A self-test on an antibody Fv against the LeuA dimerisation domain

The target is the allosteric (dimerisation) domain of a bacterial 2-isopropylmalate synthase, LeuA, an enzyme of leucine biosynthesis; the sequence shown may be one domain of a longer protein. Every structure and every binding verdict here is computed, not measured at the bench.

Target sequence: MKLSLYQVHAVTEGTDAQATVSVKIEENDRTTVGQSADTDTLVASANAYLNALNKMLIKREKKSLYKNIEHQKIKGGV

Starting binder, heavy then light chain: VH: QVQLVQSGAELKKPGSSVKVSCKASGYTSSDSYDNWVKQAPGQGLEWIGRIRSYNDKTHYNQDFKDKATLTVDKSTNTAYMELSSLRSEDTAVYYCARIGFISLHDWGQGTLVTVSS VL: DIQMTQSPSTLSASVGDRVTITCKASENIRPFVSWYQQKPGKAPKLLIYGASFLQTGVPSRFSGSGSGTDFTLTISSLQPDDFATYYCGQLNPSSVTFGQGTKVEVK

Here is the predicted structure of the unmutated complex.
Amino acid sequence: MKLSLYQVHAVTEGTDAQATVSVKIEENDRTTVGQSADTDTLVASANAYLNALNKMLIKREKKSLYKNIEHQKIKGGV
Amino acid sequence: QVQLVQSGAELKKPGSSVKVSCKASGYTSSDSYDNWVKQAPGQGLEWIGRIRSYNDKTHYNQDFKDKATLTVDKSTNTAYMELSSLRSEDTAVYYCARIGFISLHDWGQGTLVTVSS
Amino acid sequence: DIQMTQSPSTLSASVGDRVTITCKASENIRPFVSWYQQKPGKAPKLLIYGASFLQTGVPSRFSGSGSGTDFTLTISSLQPDDFATYYCGQLNPSSVTFGQGTKVEVK
């Protein structure tokens, strides 16, 4: 799994500028993007990564479930 | 590429204070998270605290909240840690470290503070 | 307070060995773990972040895995340059916590 984008867009102003963070991760042929915003760039970064990672885990899970269904069909068709 | 350069070694007497600096050079940002880490001789890493340069917001390890004071000078891109009421157990190498992506990415070379009675 | 329990404390190994170091968090920290290498007289160096991302310039024999509470650092074939002390660390919005360290030394 590879981090292909880490991008921080801070709104410049007074004491509590909001950071918008985008994270892109790649695994084999799969790509997911997570985004988040927070006044704390670290919180925004953590949440953006979690969002991207959760999407990746869902993609892994769907592919695994599809494979298991196809395997069951093959056994049943014998 | 960011480099963190710390001030030189200090020899201090018990009861005194010390202020360690950490200057960032190379690419610099107006918003950074500067962390301080203690390593006593032969010991592991212990986090002291963190300061955000954008708003001077601090978080301290409870064990250090009455020992360490963190400040930052944005105009010189320099973070500071002051240790007060020095005792022998404060003898350690002190590192500054800057957060990158959810990690302590950049580290200073360390500053040895020796407290000798 | 998040505690990071690292094991083993000391590991004797030979060049070419597969080395595994584990780190256990006292609560679910998701993948927010980093691994650092430290040689005597030097600052720690980031190896792995986000549990499994390899930092630029780190040899591919290093890998990290885990999520939740259980994390591992693996060196697939130990090299002479890899004898060092290794730390896991968690980083969250309010704190940073390190494991106790694992010294990897010549067998």
């Amino acid at each position: 799994m590879k981090l292909s984008l880490y991008q921080v867009h801070a709104v410049t102003e007074g004491t509590d500028a909001q950071a918008t963070v985008s994270v892109k991760i790649e695994e084999n042929d799969r790509t997911t993007v997570g985004q988040s915003a927070d006044t704390d760039t670290l919180v925004a970064s953590a949440n953006a990564y979690l969002n991207a990672l959760n999407k990746m885990l869902i993609k892994r899970e769907k592919k695994s479930l599809y494979k298991n269904i196809e395997h069951q069909k093959i056994k049943g068709g014998v | 590429q960011v480099q963190l350069v710390q001030s030189g070694a200090e020899l201090k007497k018990p009861g005194s204070s010390v202020k360690v600096s950490c200057k960032a050079s190379g690419y610099t940002s107006s918003d950074s998270y500067d962390n301080w880490v203690k390593q006593a001789p032969g010991q592991g890493l212990e986090w002291i605290g963190r300061i955000r340069s954008y708003n001077d917001k601090t978080h301290y390890n409870q064990d250090f909240k009455d020992k360490a004071t963190l400040t930052v000078d944005k105009s010189t891109n320099t973070a500071y840690m002051e240790l007060s009421s020095l005792r022998s157990e404060d003898t350690a190498v002190y590192y500054c470290a800057r957060i990158g992506f959810i990690s302590l990415h950049d580290w200073g070379q360390g500053t040895l503070v020796t407290v000798s009675s | 307070d998040i505690q990071m329990t690292q094991s083993p404390s000391t590991l004797s190994a030979s060049v070419g060995d597969r080395v595994t170091i584990t780190c256990k968090a006292s609560e679910n920290i998701r993948p927010f773990v980093s691994w650092y290498q430290q040689k005597p007289g030097k600052a720690p160096k980031l190896l792995i972040y986000g549990a499994s991302f390899l930092q630029t310039g780190v040899p591919s024999r290093f890998s990290g895995s885990g999520s939740g509470t259980d994390f591992t650092l693996t060196i697939s074939s130990l090299q002479p340059d890899d004898f060092a002390t290794y730390y896991c660390g968690q980083l969250n919005p309010s704190s940073v916590t390190f494991g106790q360290g694992t010294k990897v030394e010549v067998k």

The binder is an antibody Fv. H: marks its heavy chain and L: its light chain, each numbered sequentially, and target residues are always called target residues. In the starting model, H:Tyr33 in CDR-H1 and H:Arg52 in CDR-H2 hydrogen-bond around target Thr39, Asp40 and Thr41, while H:Tyr54 reaches the loop at target Gly14 to Ala17. H:Phe101 in CDR-H3 sits among target Leu3, Tyr6, Val23, Ser45 and Tyr49. On the light chain, L:Phe32 lies against target Ala46, Tyr49 and Leu50, and L:Phe53 covers target Met1, Lys2, Leu3 and Tyr49. In each trial, replacements are made on the template, meaning the best design so far, which at first is this starting design.

Trial 1. The replacement is L:G50Q, in CDR-L2. Glycine has no side chain, and L:Gly50 meets the target only through its own backbone, which hydrogen-bonds to target Tyr49. True or false: L:G50Q would boost the binder's predicted affinity for the target.
Result: True; predicted affinity goes up, and L:G50Q joins the template. The backbone hydrogen bond gives way to side-chain packing on target Tyr49. Glutamine probably helps by offering surface that glycine lacks.

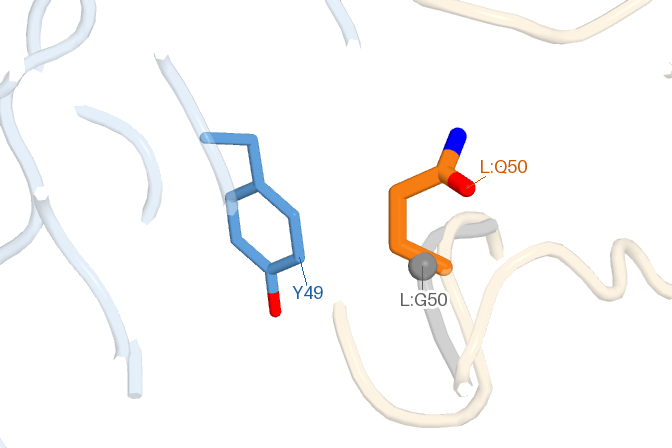
Close-up of L:G50Q beside target Tyr49, with the old side chain in gray, the new one in orange and the target's residues in blue. The close-ups each come from a single predicted structure, whose polar contacts are dashed; the description keeps to bonds found in a majority of the models.

Trial 2. Three replacements come together: H:R50W and H:R52H in CDR-H2, and H:F101I in CDR-H3. H:Arg50 only grazes target Leu42. H:Arg52 hydrogen-bonds to target Thr41 and to the backbone of target Thr39. H:Phe101 packs on target Leu3, Tyr6, Val23 and Tyr49. Evaluate the trio: better binder, worse binder, or equivalent?
Result: Predicted to be a much worse binder; the template stays. The model settles on no reliable placement, so new contacts cannot be read. Loss of an aromatic ring at H:101 may contribute, but the three changes cannot be separated.

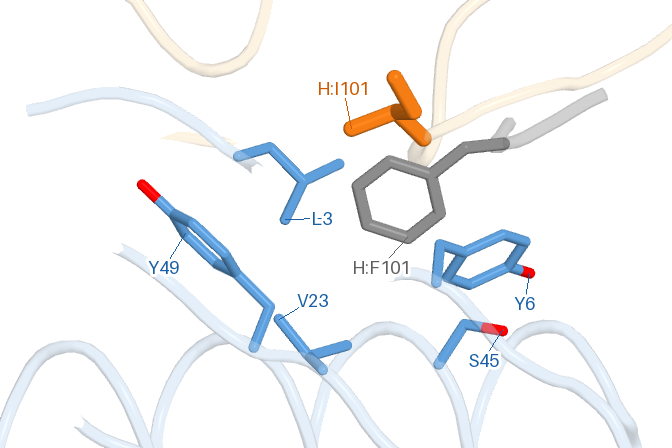
Close-up of H:F101I with target Leu3, Tyr6, Val23, Ser45 and Tyr49.

Trial 3. The replacements are H:Y33T in CDR-H1 and L:Y49L in the light-chain framework. H:Tyr33 hydrogen-bonds to target Asp40 and to the backbone of target Thr41, and packs on target Thr41 and Leu42. L:Tyr49 packs on target Leu3. Is the H:Y33T + L:Y49L variant a stronger or weaker predicted binder than the template?
Result: Weaker, by prediction; the template stays. H:Thr33 has no lasting contact and L:Leu49 merely brushes target Leu3. H:Arg50 gains a salt bridge with target Asp40, but H:Arg52 loses its bond to target Thr41. Threonine is probably too small to replace tyrosine's reach.

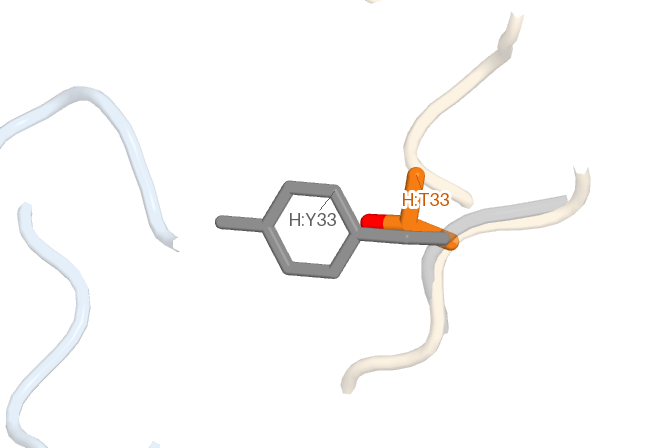
Close-up of H:Y33T, with the old binder laid onto the new pose; no target residue is close enough to be drawn.

Trial 4. The replacements are H:D31F in CDR-H1, H:I99F in CDR-H3 and L:F53R in CDR-L2. H:Asp31 lightly touches target Thr41, H:Ile99 packs on target Leu42, and L:Phe53 packs on target Met1, Lys2, Leu3 and Tyr49. Is complex formation with the target predicted to be favoured or disfavoured by this trio?
Result: Strongly disfavoured, according to the model; the template stays. Again no trustworthy pose emerges. One plausible strain is L:Arg53, which would bring positive charge to a patch that includes the positive target Lys2, though the blame cannot be assigned.

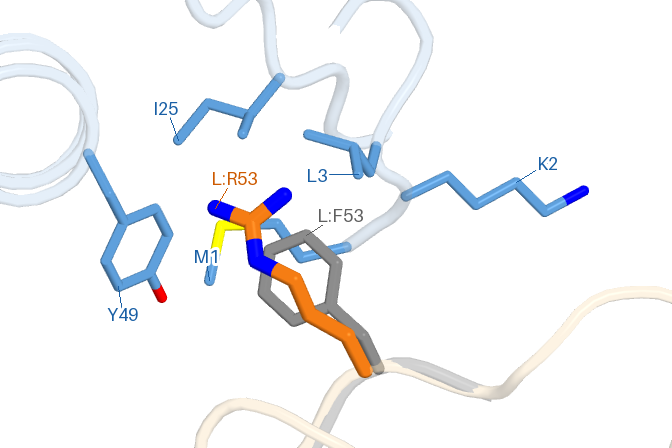
Close-up of L:F53R, with the variant laid onto the earlier design's pose, near target Met1, Lys2, Leu3, Ile25 and Tyr49.

Trial 5. The replacements are H:G100D in CDR-H3 and L:V33L in CDR-L1. H:Gly100 makes slight contact with target Tyr6, and L:Val33 has no steady contact with the target. Is the H:G100D + L:V33L variant worse at binding the target than the template, by prediction?
Result: No, it is predicted to be better, and both replacements join the template. H:Asp100 still only skims target Tyr6 and L:Leu33 still stands off the target, so the contacts do not explain the gain.

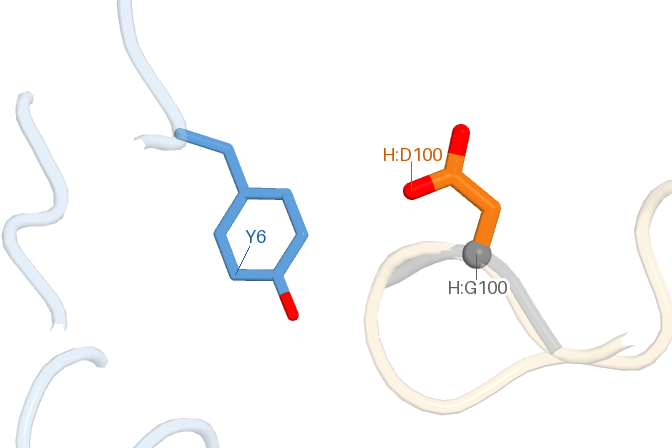
Close-up of H:G100D near target Tyr6.

Trial 6. The replacements are H:R50A in CDR-H2 and L:F32W in CDR-L1. H:Arg50 grazes target Leu42, while L:Phe32 packs on target Ala46, Tyr49 and Leu50. Would you be so kind as to tell me whether this variant is predicted to bind the target more tightly or more loosely than the template does?
Result: Much more loosely, unfortunately, by prediction; the template stays. L:Trp32 keeps all three neighbours, but H:Tyr33 loses its contacts with target Thr41, and H:Ile99 leaves target Leu42. The bulkier tryptophan may disturb the fit, although H:R50A could share the cost.

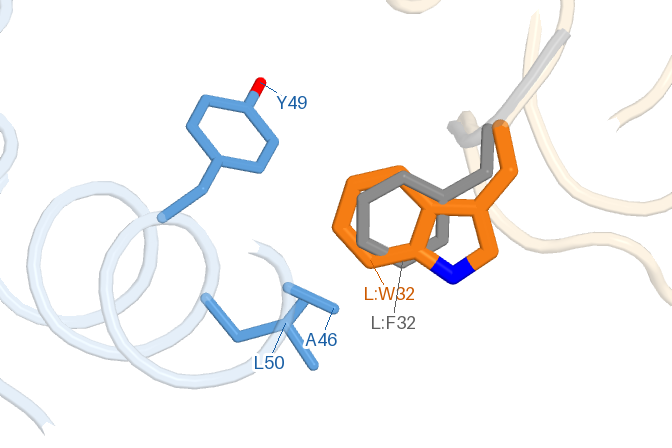
Close-up of L:F32W with target Ala46, Tyr49 and Leu50.

Trial 7. The replacements are H:R50W, L:F32I and L:F53L. H:Arg50 grazes target Leu42, L:Phe32 packs on target Ala46, Tyr49 and Leu50, and L:Phe53 on target Met1, Lys2, Leu3 and Tyr49. True or false: the trio would boost the binder's predicted affinity for the target.
Result: False; predicted affinity goes down sharply, and the template stays. L:Ile32 keeps only target Tyr49, L:Leu53 drops target Leu3, and H:Trp50 adds nothing firm. The two aliphatic side chains probably cover less surface than the aromatic rings they replace.

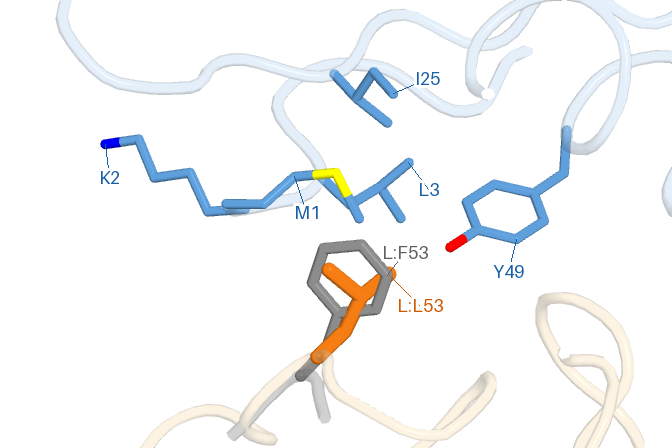
Close-up of L:F53L with target Met1, Lys2, Leu3, Ile25 and Tyr49.

Trial 8. The replacements are L:F32G in CDR-L1 and L:Y49R in the framework. L:Phe32 packs on target Ala46, Tyr49 and Leu50, and L:Tyr49 packs on target Leu3. Evaluate L:F32G + L:Y49R: better binder, worse binder, or equivalent?
Result: A far worse binder, as predicted; the template stays. L:Gly32 touches nothing steadily, and L:Arg49 has only a marginal contact with target Leu3. Removing a whole aromatic side chain probably leaves a gap that L:Pro31, now against target Ala46, does not fill.

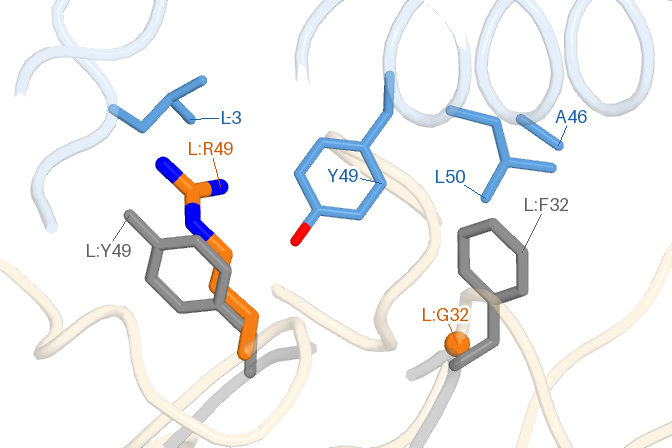
Close-up of L:F32G and L:Y49R with target Leu3, Ala46, Tyr49 and Leu50.

Trial 9. The replacements are H:D31S in CDR-H1 and H:I102V in CDR-H3. In this template H:Asp31 hydrogen-bonds to target Thr41, and H:Ile102 packs on target Ser45 and Ala46. Is the H:D31S + H:I102V variant a stronger or weaker predicted binder than the template?
Result: Weaker, by prediction; the template stays. H:Val102 keeps its neighbours and adds target Leu42, but H:Ser31 has no steady contact. Serine is shorter and uncharged, which may be why the bond to target Thr41 is lost.

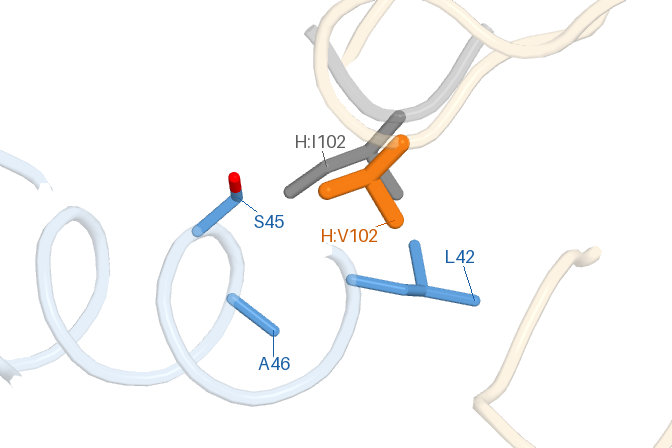
Close-up of H:I102V with target Leu42, Ser45 and Ala46.

Trial 10. The replacements are H:S32T in CDR-H1, H:Y54K in CDR-H2 and L:P31G in CDR-L1. H:Ser32 has no steady contact. H:Tyr54 hydrogen-bonds to the backbone of target Gly14 and packs on target Ala17. L:Pro31 packs on target Tyr49 and Leu50. Is complex formation with the target predicted to be favoured or disfavoured by this trio?
Result: Favoured, by prediction, and all three join the template. H:Lys54 packs on target Thr15 and hydrogen-bonds to the backbone of target Ala17, H:Asn55 gains target Thr15, and L:Phe53 gains target Ile25. L:Gly31 gives up its contacts. Lysine's long polar side chain may suit this loop, but no single replacement can claim the gain.

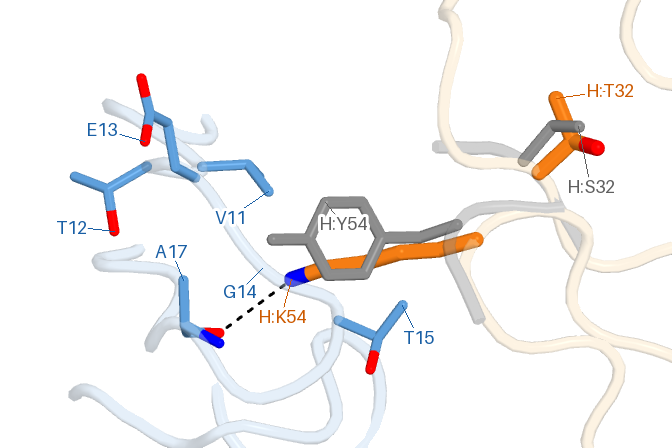
Close-up of H:Y54K and H:S32T near target Val11, Thr12, Glu13, Gly14, Thr15 and Ala17.

Trial 11. The replacements are H:D100G and L:Q50G, both returning to the starting residues. H:Asp100 skims target Tyr6, and L:Gln50 packs on target Tyr49. Is this variant worse at binding the target than the template, by prediction?
Result: Yes, it is predicted to be worse; the template stays. L:Gly50 barely meets target Tyr49, and H:Ile102 loses target Ser45 and Ala46. Missing side-chain surface at L:50 is a likely factor, in keeping with trial 1.

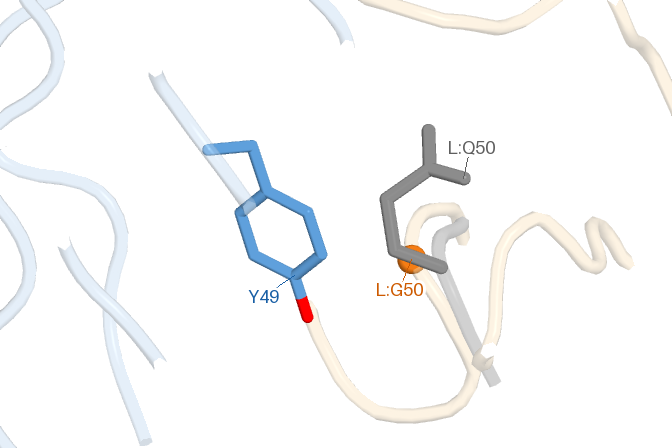
Close-up of L:Q50G beside target Tyr49.

Trial 12. The replacements are H:Y33W, H:I102M and L:Q50L. H:Tyr33 hydrogen-bonds to target Asp40 and to the backbone of target Thr41, and packs on target Thr41 and Leu42. H:Ile102 packs on target Ser45 and Ala46, and L:Gln50 on target Tyr49. Would you kindly say whether this variant is predicted to bind more tightly or more loosely than the template does?
Result: Much more loosely, by prediction; the template stays. H:Trp33 bonds to target Thr41 but loses target Asp40, H:Met102 trades target Ala46 for Leu42, and L:Leu50 keeps target Tyr49. H:Arg52 and H:Lys54 each lose a hydrogen bond too. Tryptophan lacks tyrosine's hydroxyl, which may matter beside the acidic Asp40.

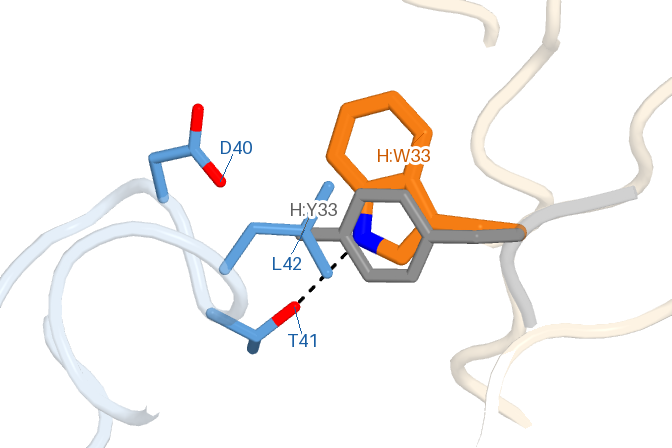
Close-up of H:Y33W with target Asp40, Thr41 and Leu42.

Trial 13. The single replacement is H:D31L in CDR-H1. H:Asp31 makes only light contact with target Thr41 in this template. True or false: H:D31L would boost the binder's predicted affinity for the target.
Result: False; predicted affinity goes down by a large margin, and the template stays. H:Leu31 packs on target Val8 instead. Swapping a charged side chain for a greasy one is evidently poorly tolerated in the model, but the contacts alone do not explain so large a loss.

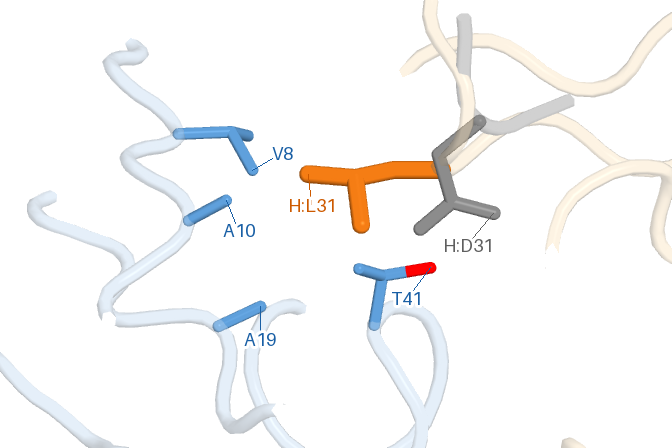
Close-up of H:D31L, with the old binder laid onto the new pose, near target Val8, Ala10, Ala19 and Thr41.

Trial 14. The replacements are H:D31A, H:R52Y and L:F32L. H:Asp31 brushes target Thr41. H:Arg52 hydrogen-bonds to target Thr41 and to the backbone of target Thr39. L:Phe32 packs on target Ala46, Tyr49 and Leu50. Evaluate the trio: better binder, worse binder, or equivalent?
Result: A worse binder, by prediction; the template stays. H:Ala31 loses its light touch, H:Tyr52 keeps only the bond to target Thr41, and L:Leu32 loses target Ala46. Less polar reach and less aromatic surface are both plausible causes.

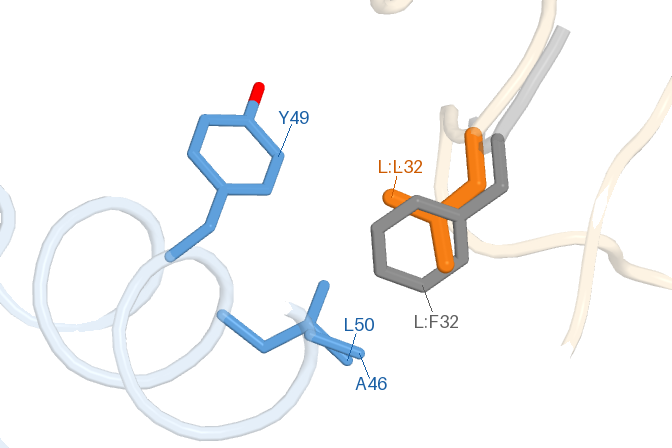
Close-up of L:F32L with target Ala46, Tyr49 and Leu50.

Trial 15. The single replacement is H:D100G in CDR-H3. H:Asp100 has only a slight contact with target Tyr6. Is the H:D100G variant a stronger or weaker predicted binder than the template?
Result: Neither; it is predicted to be about on par, and the template stays. H:Gly100 touches target Tyr6 just as lightly. With so little contact either way, the side chain here probably matters little, which makes L:Q50G the likelier source of the loss in trial 11.

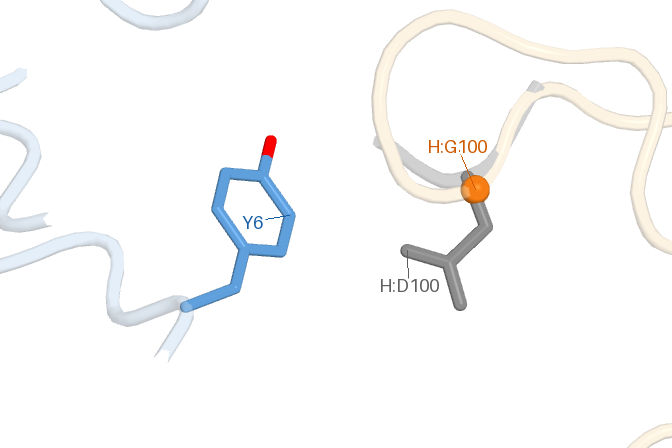
Close-up of H:D100G near target Tyr6.

Trial 16. The replacements are H:R52Q in CDR-H2 and H:I99M in CDR-H3. H:Arg52 hydrogen-bonds to target Thr41 and to the backbone of target Thr39, and H:Ile99 packs on target Leu42. Is complex formation predicted to be favoured or disfavoured by this pair?
Result: Disfavoured, by prediction; the template stays. H:Met99 still packs on target Leu42, but H:Gln52 makes only faint contact with target Thr39, Asp40 and Thr41. Glutamine is shorter than arginine and uncharged, a probable reason for the lost hydrogen bonds.

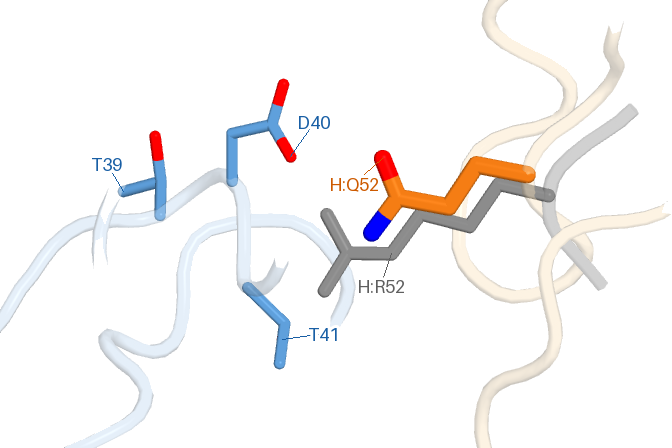
Close-up of H:R52Q with target Thr39, Asp40 and Thr41.

Trial 17. The replacements are H:I102L in CDR-H3 and L:Y49I in the framework. H:Ile102 packs on target Ser45 and Ala46, and L:Tyr49 on target Leu3. Is this variant worse at binding the target than the template, by prediction?
Result: Yes, it is predicted to be worse; the template stays. H:Leu102 keeps its contacts and adds target Leu42, while L:Ile49 barely reaches target Leu3 and L:Phe53 loses target Ile25. The loss of tyrosine's aromatic ring at L:49 may weigh more than the gain at H:102.

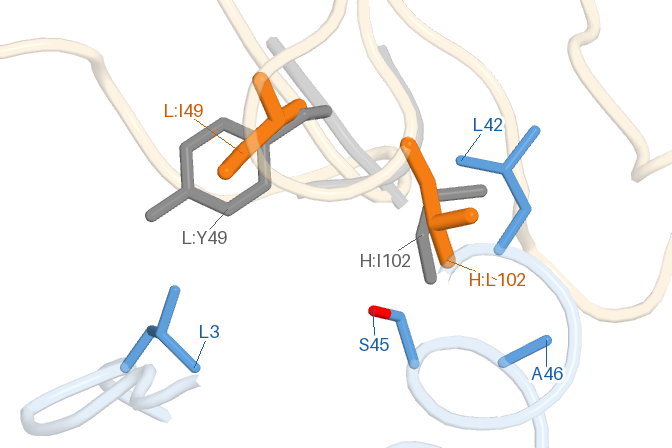
Close-up of H:I102L and L:Y49I with target Leu3, Leu42, Ser45 and Ala46.

The best design is therefore the one formed in trial 10, predicted to bind far better than the start. It carries H:S32T, H:Y54K, H:G100D, L:P31G, L:V33L and L:G50Q.

Final binder, heavy then light chain: VH: QVQLVQSGAELKKPGSSVKVSCKASGYTSSDTYDNWVKQAPGQGLEWIGRIRSKNDKTHYNQDFKDKATLTVDKSTNTAYMELSSLRSEDTAVYYCARIDFISLHDWGQGTLVTVSS VL: DIQMTQSPSTLSASVGDRVTITCKASENIRGFLSWYQQKPGKAPKLLIYQASFLQTGVPSRFSGSGSGTDFTLTISSLQPDDFATYYCGQLNPSSVTFGQGTKVEVK

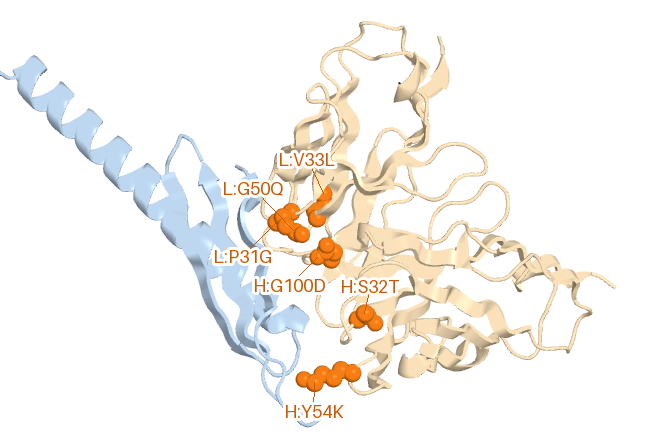
The whole final complex, with the target in pale blue, the binder in pale orange and the side chains that differ from the start as orange spheres.

What does this target want from a binder, as far as the predictions go? Around target Thr39 to Leu42 they favor a tyrosine at H:33 and an arginine at H:52, which combine reach with hydrogen bonding; every substitute tried at either fared worse, though always in company. They also favor keeping H:Asp31: leucine alone is costly, and phenylalanine, serine and alanine appear only in losing combinations. Against the greasy surface around target Leu3, Ala46, Tyr49 and Leu50, they favor aromatic rings at L:32, L:49 and L:53, and probably H:101, with the caution that none of these was tested alone. At L:50, a glutamine that packs on target Tyr49 is preferred to glycine. A lysine at H:54 seems to suit the loop at target Thr15 to Ala17, but it arrived with two other changes. H:100 tolerates either glycine or aspartate. What to avoid is shrinking the aromatic residues, placing arginine at L:49 or L:53, and assuming that a bigger ring or an extra contact must help: L:Trp32 kept every neighbour of L:Phe32, yet its variant was still predicted to be far worse.